# Edits to a helical minibinder against a Limisphaerales acyloxyacyl hydrolase

The starting design is a helical minibinder of 67 residues, modelled against an acyloxyacyl hydrolase from Limisphaerales, or possibly one domain of it.

Target: MPALAGPDEPWNLQPTLAGWHASLAINQRGRDMGAGEAFAWWRLPWTWTRPSGWAIEPHLAAGLGWLGGRGETAGTFRLGPAFSVRPPESPFWIELGISPTLLTRHTFGGLNLGINFQFTSYAGMNWDVTRHLGLGYRFEHMSNASLSSHNPGLNSHTFTIYYRF

Starting design: MNPFVEALIAQVGDMNKSLGEQVQEFAESSDPDDPEDFFKIVLAAMFAMVLDDESLEKLIEALKESQ

Modelled complex:
Amino acid sequence: MPALAGPDEPWNLQPTLAGWHASLAINQRGRDMGAGEAFAWWRLPWTWTRPSGWAIEPHLAAGLGWLGGRGETAGTFRLGPAFSVRPPESPFWIELGISPTLLTRHTFGGLNLGINFQFTSYAGMNWDVTRHLGLGYRFEHMSNASLSSHNPGLNSHTFTIYYRF
Amino acid sequence: MNPFVEALIAQVGDMNKSLGEQVQEFAESSDPDDPEDFFKIVLAAMFAMVLDDESLEKLIEALKESQ
Repeated sequence: MPALAGPDEPWNLQPTLAGWHASLAINQRGRDMGAGEAFAWWRLPWTWTRPSGWAIEPHLAAGLGWLGGRGETAGTFRLGPAFSVRPPESPFWIELGISPTLLTRHTFGGLNLGINFQFTSYAGMNWDVTRHLGLGYRFEHMSNASLSSHNPGLNSHTFTIYYRF
Repeated sequence: MNPFVEALIAQVGDMNKSLGEQVQEFAESSDPDDPEDFFKIVLAAMFAMVLDDESLEKLIEALKESQ
């Protein structure tokens, strides 16, 4: 079994990033919904670099949290690919990702998301404030991708605080 | 073809048919059992939601060169 080691080892189970997301949904019948989640990203062994110095690093991202509003709350779990896109020598970087998402319920007062299984896609910007502490913002869209005939979706503004290991 | 990739390509195609076709062609030219190719296809699909045809074509070529 390969030994656990620093960030260049393929067997390292230590996350690259971990932190919290806090979200407000603003375009589905007002701002009745909020969410929070603890999350982690694990870097995969590839780095895709261009001669310009831009780099893309794929990750696996996981999150465990809650989605609440309209008098009801669901637990949430998500897991999926994520990408950091970074200009050369920059503390600012772009994130992109899409995660299969499970909810413990899909109805919230008159809002019906169709089914408990969803896909959450997002794009955002992050700032490595220090070598370890960072802040971010992302826009998220969650929908069941028409796996149910009832698929209103949910759009959110999400704010991030993260620790970089 | 991975069902997750198929769903992504379908979503891109619903937004813009020609962009969906580019991602489909990239996926078909890739190894479905190679995890790195899977992540490259996902990245291309995500960028297709915000890029024009010319820009997506350049991104796909760059991703192919990274293989």

The binder's third helix lies across a largely hydrophobic surface of target strands, running from target W46 and W48 past P81 and F83 to L96 and I98. The fourth helix sits by target W48 and R50, and the first reaches target I98 and F119. All structures and outcomes here come from computer prediction, and none is measured. Each design is compared with the baseline, the best design up to that point.

1. F39M+L43M puts methionine at two positions in the third helix. Binder F39 touches target L44, W46, W48, P58, P81 and F83, while L43 touches target W48, I56 and F83. Predicted affinity decreases, and the binder can no longer be placed reliably. A flexible chain may be a poor substitute for a flat ring among these aromatics and prolines, although the edits cannot be separated.

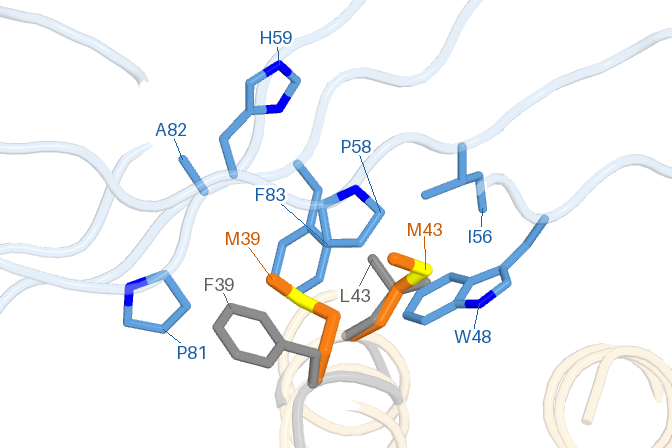
F39M+L43M is laid onto the baseline pose near target W48, P58 and F83, with old side chains gray, new ones orange and target residues blue. Dashes in these pictures mark polar contacts in a single prediction; the description keeps to bonds found in a majority of the models.

2. F39I+M46F removes the same ring and adds one at binder M46, which contacts target F83, L96, G97 and I98. The pair is predicted to be harmful, leaving the binding mode uncertain. Isoleucine probably covers less of the patch under F39, and a rigid ring at 46 may crowd the strands.

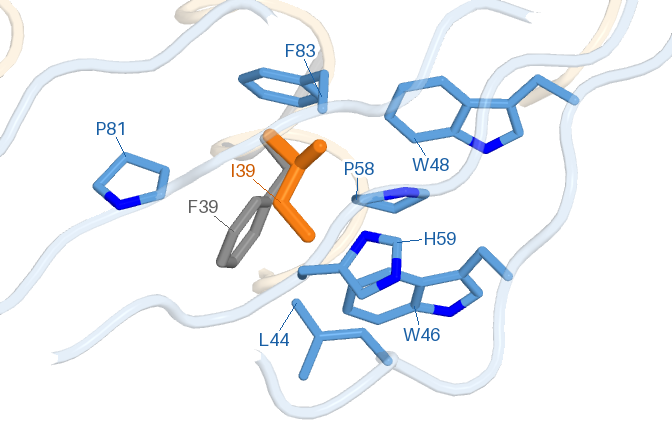
F39I is laid onto the baseline pose beside target W46, W48 and F83.

3. K40H+E65Q alters two charged binder residues: K40 rests against target W48, and E65 forms a salt bridge with target R50. Predicted affinity falls, and no dependable complex emerges. Glutamine cannot supply the charge that pairs with arginine, and histidine lacks lysine's long aliphatic stem. Either loss could matter.

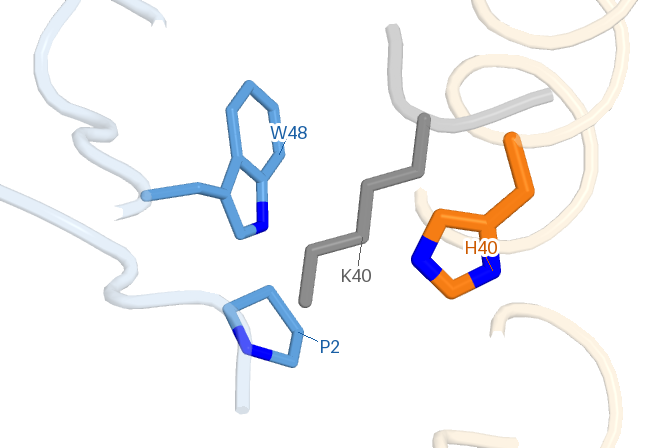
K40H is shown with target P2 and W48.

4. L43I+M46A changes neighbouring turns of the third helix, where L43 meets target W48, I56 and F83, and M46 spans target F83 and L96 to I98. This design lowers predicted affinity, and its position on the target is unresolved. Isoleucine branches close to the backbone, which may fit badly here, though the effect is entangled with the shortening at 46.

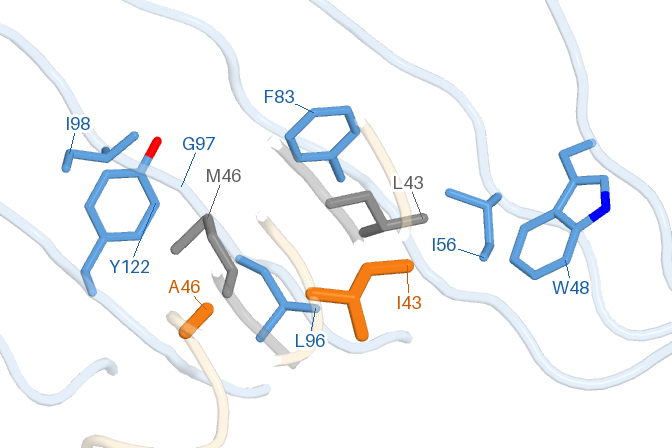
L43I+M46A is shown among target W48, I56, F83, L96 and I98.

5. F39Y+F47W enlarges two binder aromatics: F39, in the patch around target W46 and P81, and F47, against target L96. The prediction is that the change is harmful, with no trustworthy placement. Tyrosine may bring a hydroxyl into nonpolar surroundings, or tryptophan may be too broad for its site.

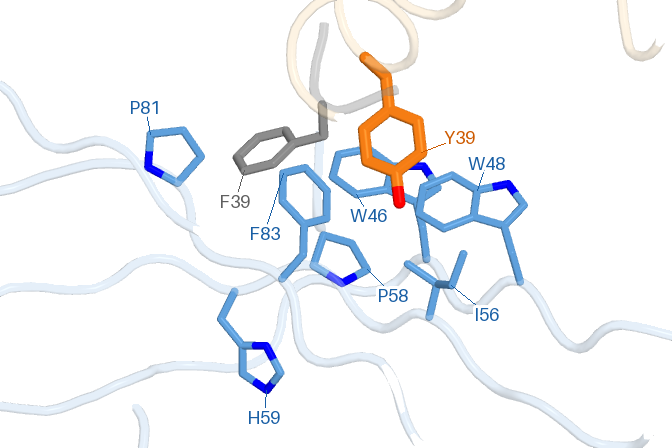
F39Y is shown with target W46, W48, P58 and F83.

6. A62V+L63N edits the fourth helix, where A62 touches target R50 and L63 touches target W48. Predicted affinity decreases, and the arrangement of the complex is unclear. Asparagine plausibly gives up a hydrophobic contact with the tryptophan, and both new residues are weaker helix formers than the old ones.

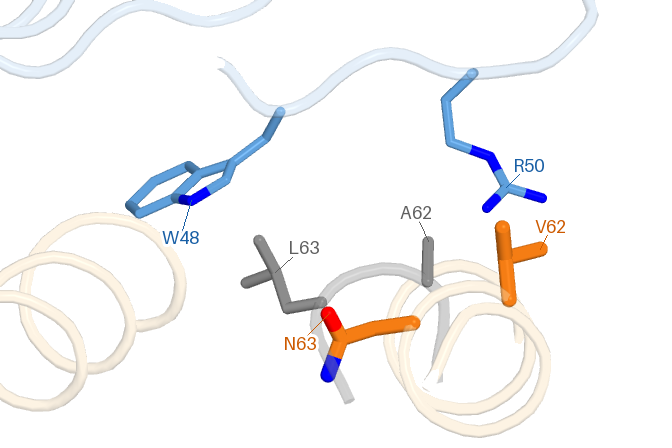
A62V+L63N is laid onto the baseline pose by target W48 and R50.

7. E36P+F47M replaces binder E36, which lies against target W46 and W48 and hydrogen-bonds to both, and F47, which contacts target L96. These edits are predicted to be harmful, and the binder has no well-defined position. Proline cannot reproduce the glutamate's hydrogen bonds, a possible cause alongside the loss of the ring at 47.

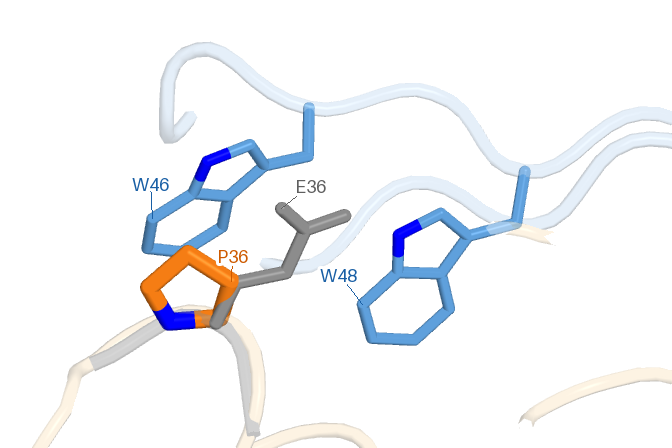
E36P is laid onto the baseline pose next to target W46 and W48.

8. M46A+S66D shortens the methionine over target F83 and L96 to I98, and adds a charge at binder S66, a loop residue touching target W48. The combination is predicted to be harmless but brings no gain, so the baseline stands. A46 still reaches target L96 and I98, while D66 makes no lasting contact. Binder A7 and M49 now meet target F119 and S121, respectively, but binder F4 loses target I98, F39 loses P58 and A62 loses R50. Position 46 apparently tolerates a small residue, which makes L43I the likelier problem in design 4.

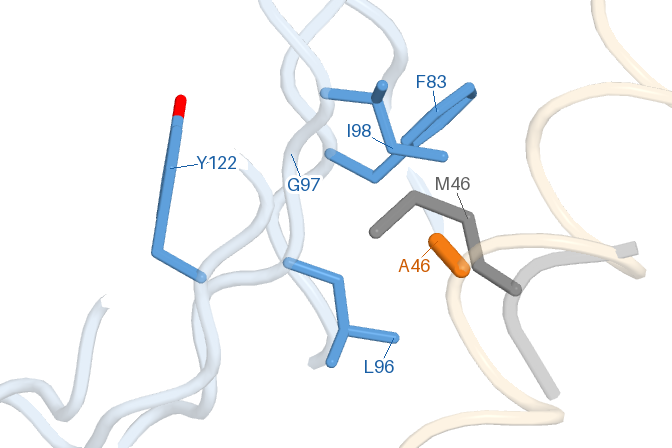
M46A is shown with target F83, L96, G97 and I98.

9. F39E+L43V puts an acid in the hydrophobic patch around target W46 and P81, and a valine in place of the leucine touching target W48, I56 and F83. Predicted affinity drops, and the modelled placement is unreliable. Burying a carboxylate is probably costly, and valine shares isoleucine's branching near the backbone.

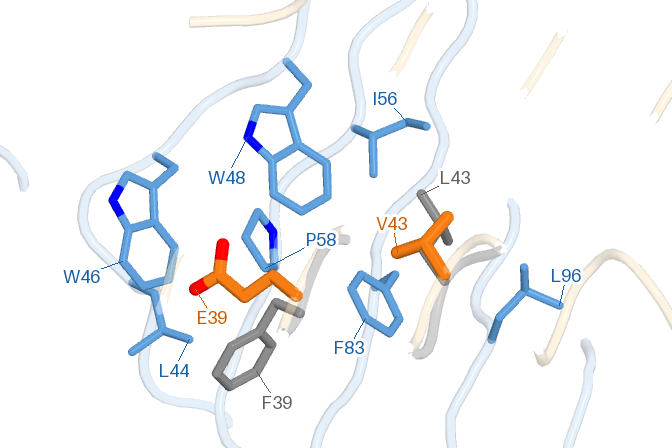
F39E+L43V is laid onto the baseline pose among target W46, W48, I56 and F83.

10. A62F+Q67N enlarges binder A62, which touches target R50, and shortens the terminal Q67, which has no persistent partner on the target. Predicted affinity increases greatly, and this design becomes the baseline. F62 lies against target W48, T49 and R50, while N67 stays off the interface. The ring is therefore the likelier contributor, since it can cover both a tryptophan and an arginine side chain, although it is not tested alone.

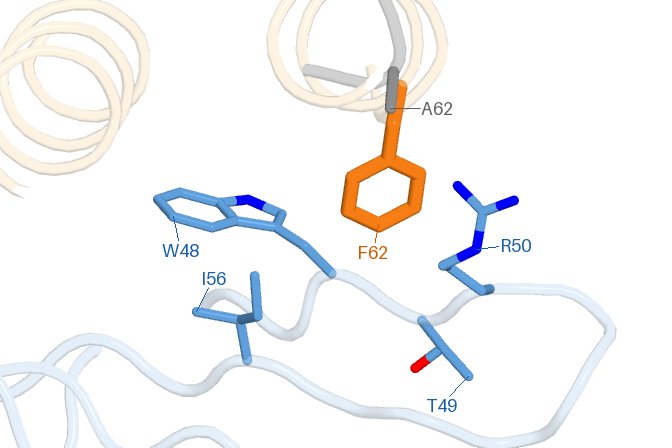
A62F is shown against target W48, T49 and R50.

11. L43A+M49Q trims the leucine contacting target W48, I56 and F83, and makes binder M49, which is not regularly in contact, polar. The pair is predicted to be very helpful and is carried forward. A43 touches only target F83, and Q49 has no stable contact. Binder F47 gains target I56, while M46 loses target F83 and L96. A smaller residue at 43 may let the helix settle differently, but the contacts do not readily explain so large a gain.

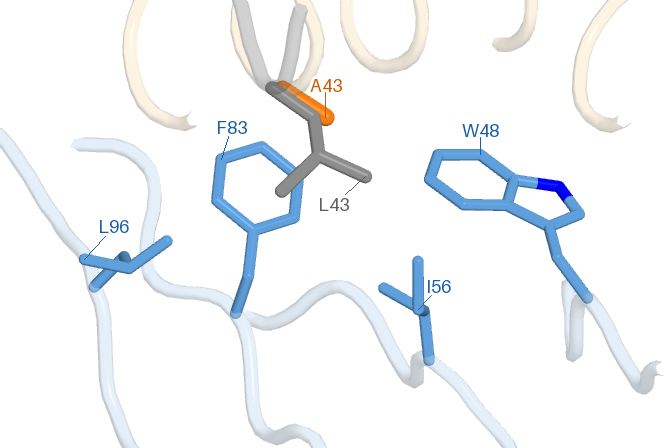
L43A is shown with target W48, I56, F83 and L96.

12. E36F+V42F introduces rings at E36, the hydrogen-bond partner of target W46 and W48, and at V42, which touches target P81 and F83. Predicted affinity decreases sharply, and no reliable binding mode remains. Phenylalanine cannot keep the polar bonds at 36 and may be too bulky at 42.

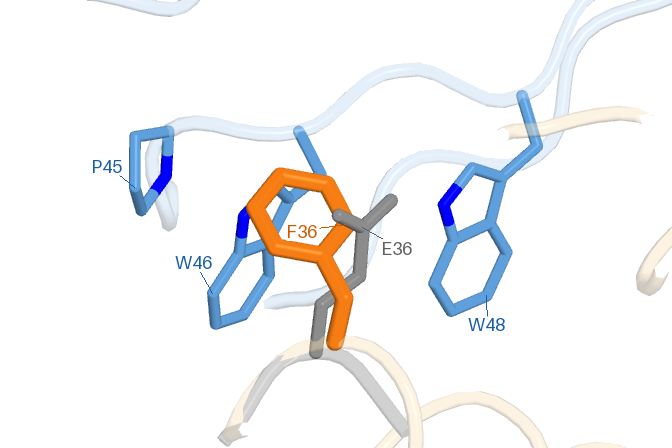
E36F is laid onto the baseline pose near target P45, W46 and W48.

13. V42G+A43K changes the adjacent binder residues facing target F83, of which V42 also touches target P81. The edits are predicted to be very harmful, leaving the binder's position undetermined. Glycine tends to destabilize a helix, and lysine would bring a long, charged chain onto a nonpolar surface.

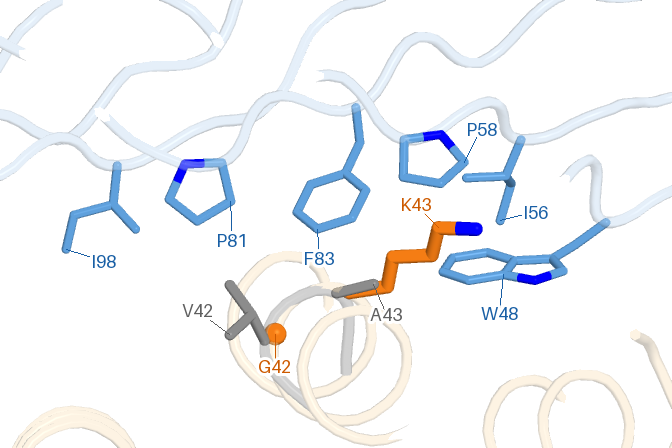
V42G+A43K is laid onto the baseline pose by target W48, I56, P81 and F83.

14. D14E+V42A lengthens binder D14, a first-helix residue without a consistent target contact, and shortens the valine on target P81 and F83. Predicted affinity decreases. E14 finds no partner either, and A42 keeps F83 but loses P81. That lost contact may be the cost in this setting, but an effect of D14E cannot be excluded.

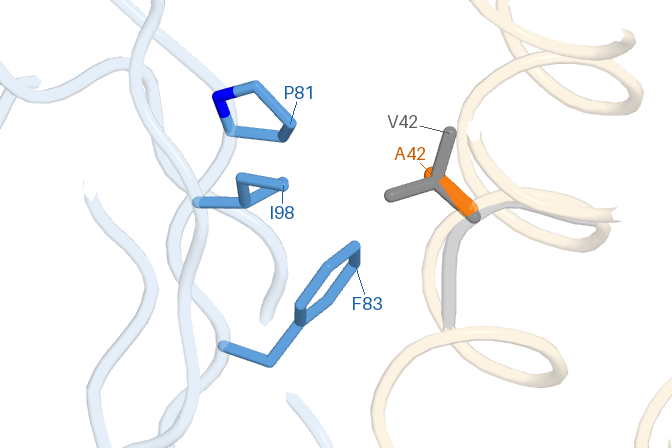
V42A is shown with target P81, F83 and I98.

15. E36L+F62Y removes the acid bonded to target W46 and W48 and adds a hydroxyl to the ring on target W48, T49 and R50. A large decrease in affinity is predicted. The binder adopts a different pose, in which L36 touches only target W48 and Y62 is disengaged. Losing the hydrogen bonds at 36 may release that end of the helix, though the tyrosine could also be responsible.

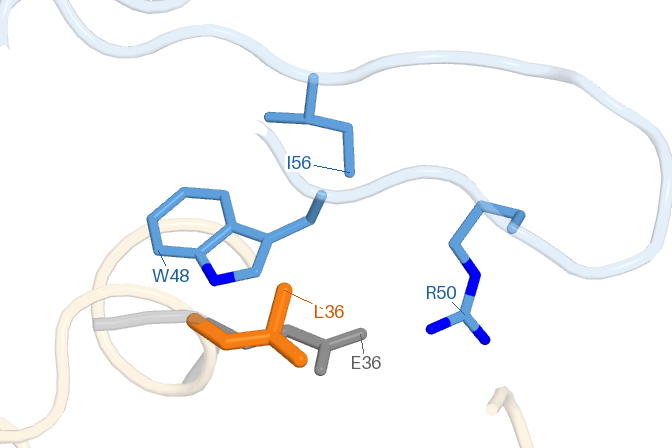
E36L is shown with target W48, R50 and I56, with the old binder laid onto the new pose.

16. V42A+M46S shrinks V42, on target P81 and F83, together with M46, which in this baseline touches target G97 and I98. Predicted affinity increases, and both edits join the baseline. A42 retains both its partners, and S46 meets target F83, L96 and G97. Binder Q49 now hydrogen-bonds to the target G97 backbone and touches target S121, and binder A7 reaches target F119, although F39 loses target W48 and F83. Two small side chains may let the helix approach the strands more closely. Given design 14, the effect of V42A seems to depend on the accompanying edit.

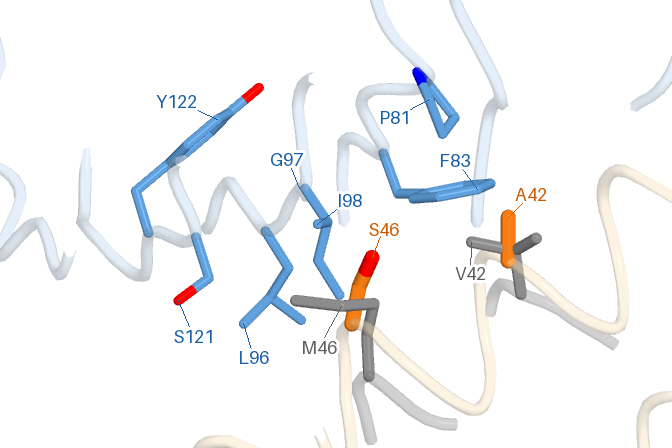
V42A+M46S is shown with target P81, F83, L96, G97 and S121.

17. A7G+A42V removes the binder methyl group touching target F119 and restores valine over target P81 and F83. This design is predicted to be strongly harmful. G7 loses its contact, while V42 keeps both partners and binder F62 gains target I56. Binder S46 leaves target G97, and Q49 loses both its backbone hydrogen bond and target S121. Valine may prop the helix away from the strands, though the glycine could contribute.

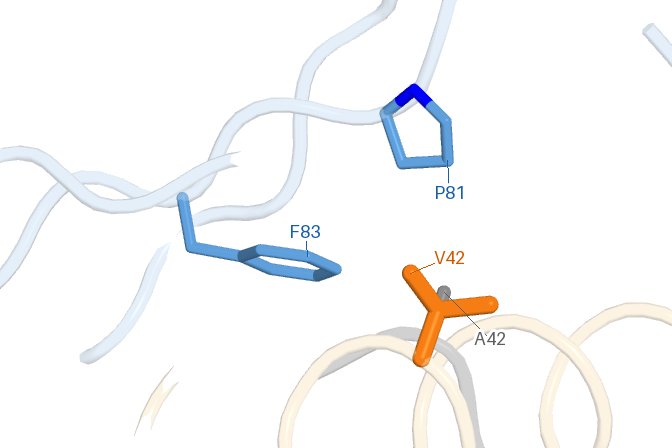
A42V is shown with target P81 and F83.

18. A7G+E36Q+S66A combines three edits. Binder A7 touches target F119, E36 hydrogen-bonds to target W46 and W48, and S66 rests against target W48. Predicted affinity rises, and all three are kept. Q36 lies against both tryptophans and still bonds to W48, A66 keeps its contact, and G7 only grazes target F119 and A145. Binder L8 now meets target F119, and Q11 hydrogen-bonds to the backbone of target F119 and A145. Glycine may make room for the first helix to engage, but no edit is isolated. Its tolerance here points to A42V as the likelier cause of the loss in design 17.

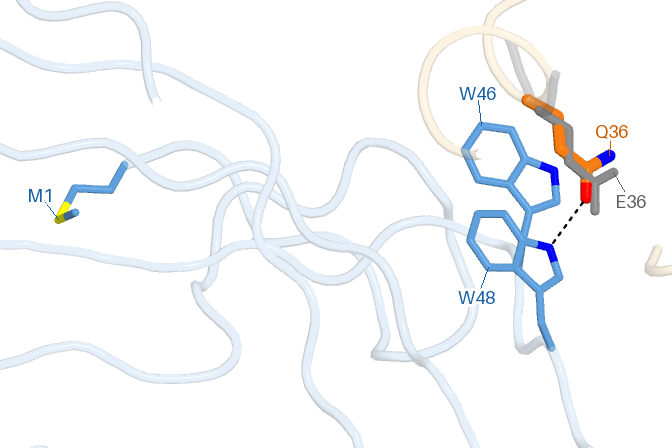
E36Q is shown with target M1, W46 and W48.

Design 18 is the best overall, with a confidently modelled interface and much higher predicted affinity than the start. It carries A7G+E36Q+V42A+L43A+M46S+M49Q+A62F+S66A+Q67N.

Final design: MNPFVEGLIAQVGDMNKSLGEQVQEFAESSDPDDPQDFFKIAAAASFAQVLDDESLEKLIEFLKEAN

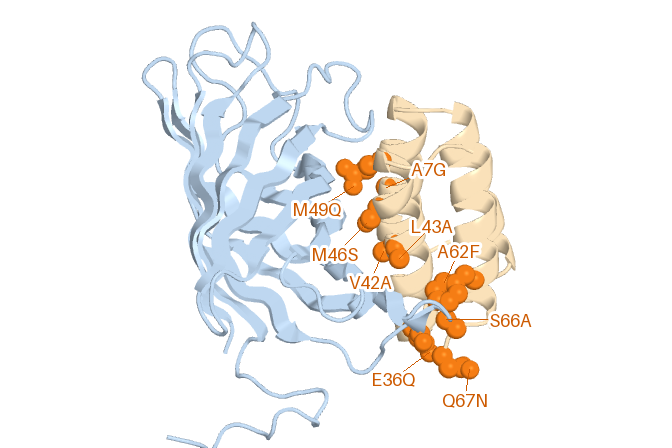
The final complex is shown with the target pale blue, the binder pale orange and the side chains that differ from the start as orange spheres.

The predictions favor a binder that surrounds target W48 and its neighbours with aromatic and aliphatic groups. Phenylalanine is preferred at binder 39, against target L44, W46, P81 and F83, and at 62, against target W48, T49 and R50. Binder F47 covers target I56, V85 and L96, while K40, L63 and A66 flank target W48. Position 36 appears to need a hydrogen-bonding side chain such as glutamine or glutamate.

Where the third helix crosses target F83, small residues are favored together: alanine at 42 and 43, and serine at 46. Beyond them, polar side chains can bind the target's backbone. In the final model, binder Q49 bonds to target G97 and Y122, Q11 to target F119 and A145 as well as to S121 and S143, and D14 to target S146. Binder F4 and L8 add hydrophobic cover over target P100, I98 and F119.

Since every design combines edits, the cautions are inferences. The predictions argue against replacing F39, placing proline or a hydrophobic residue at 36, adding rings at 42 or 46, using glycine at 42, and putting charged or beta-branched residues at 43. They also disfavor valine at 42 once 46 is serine.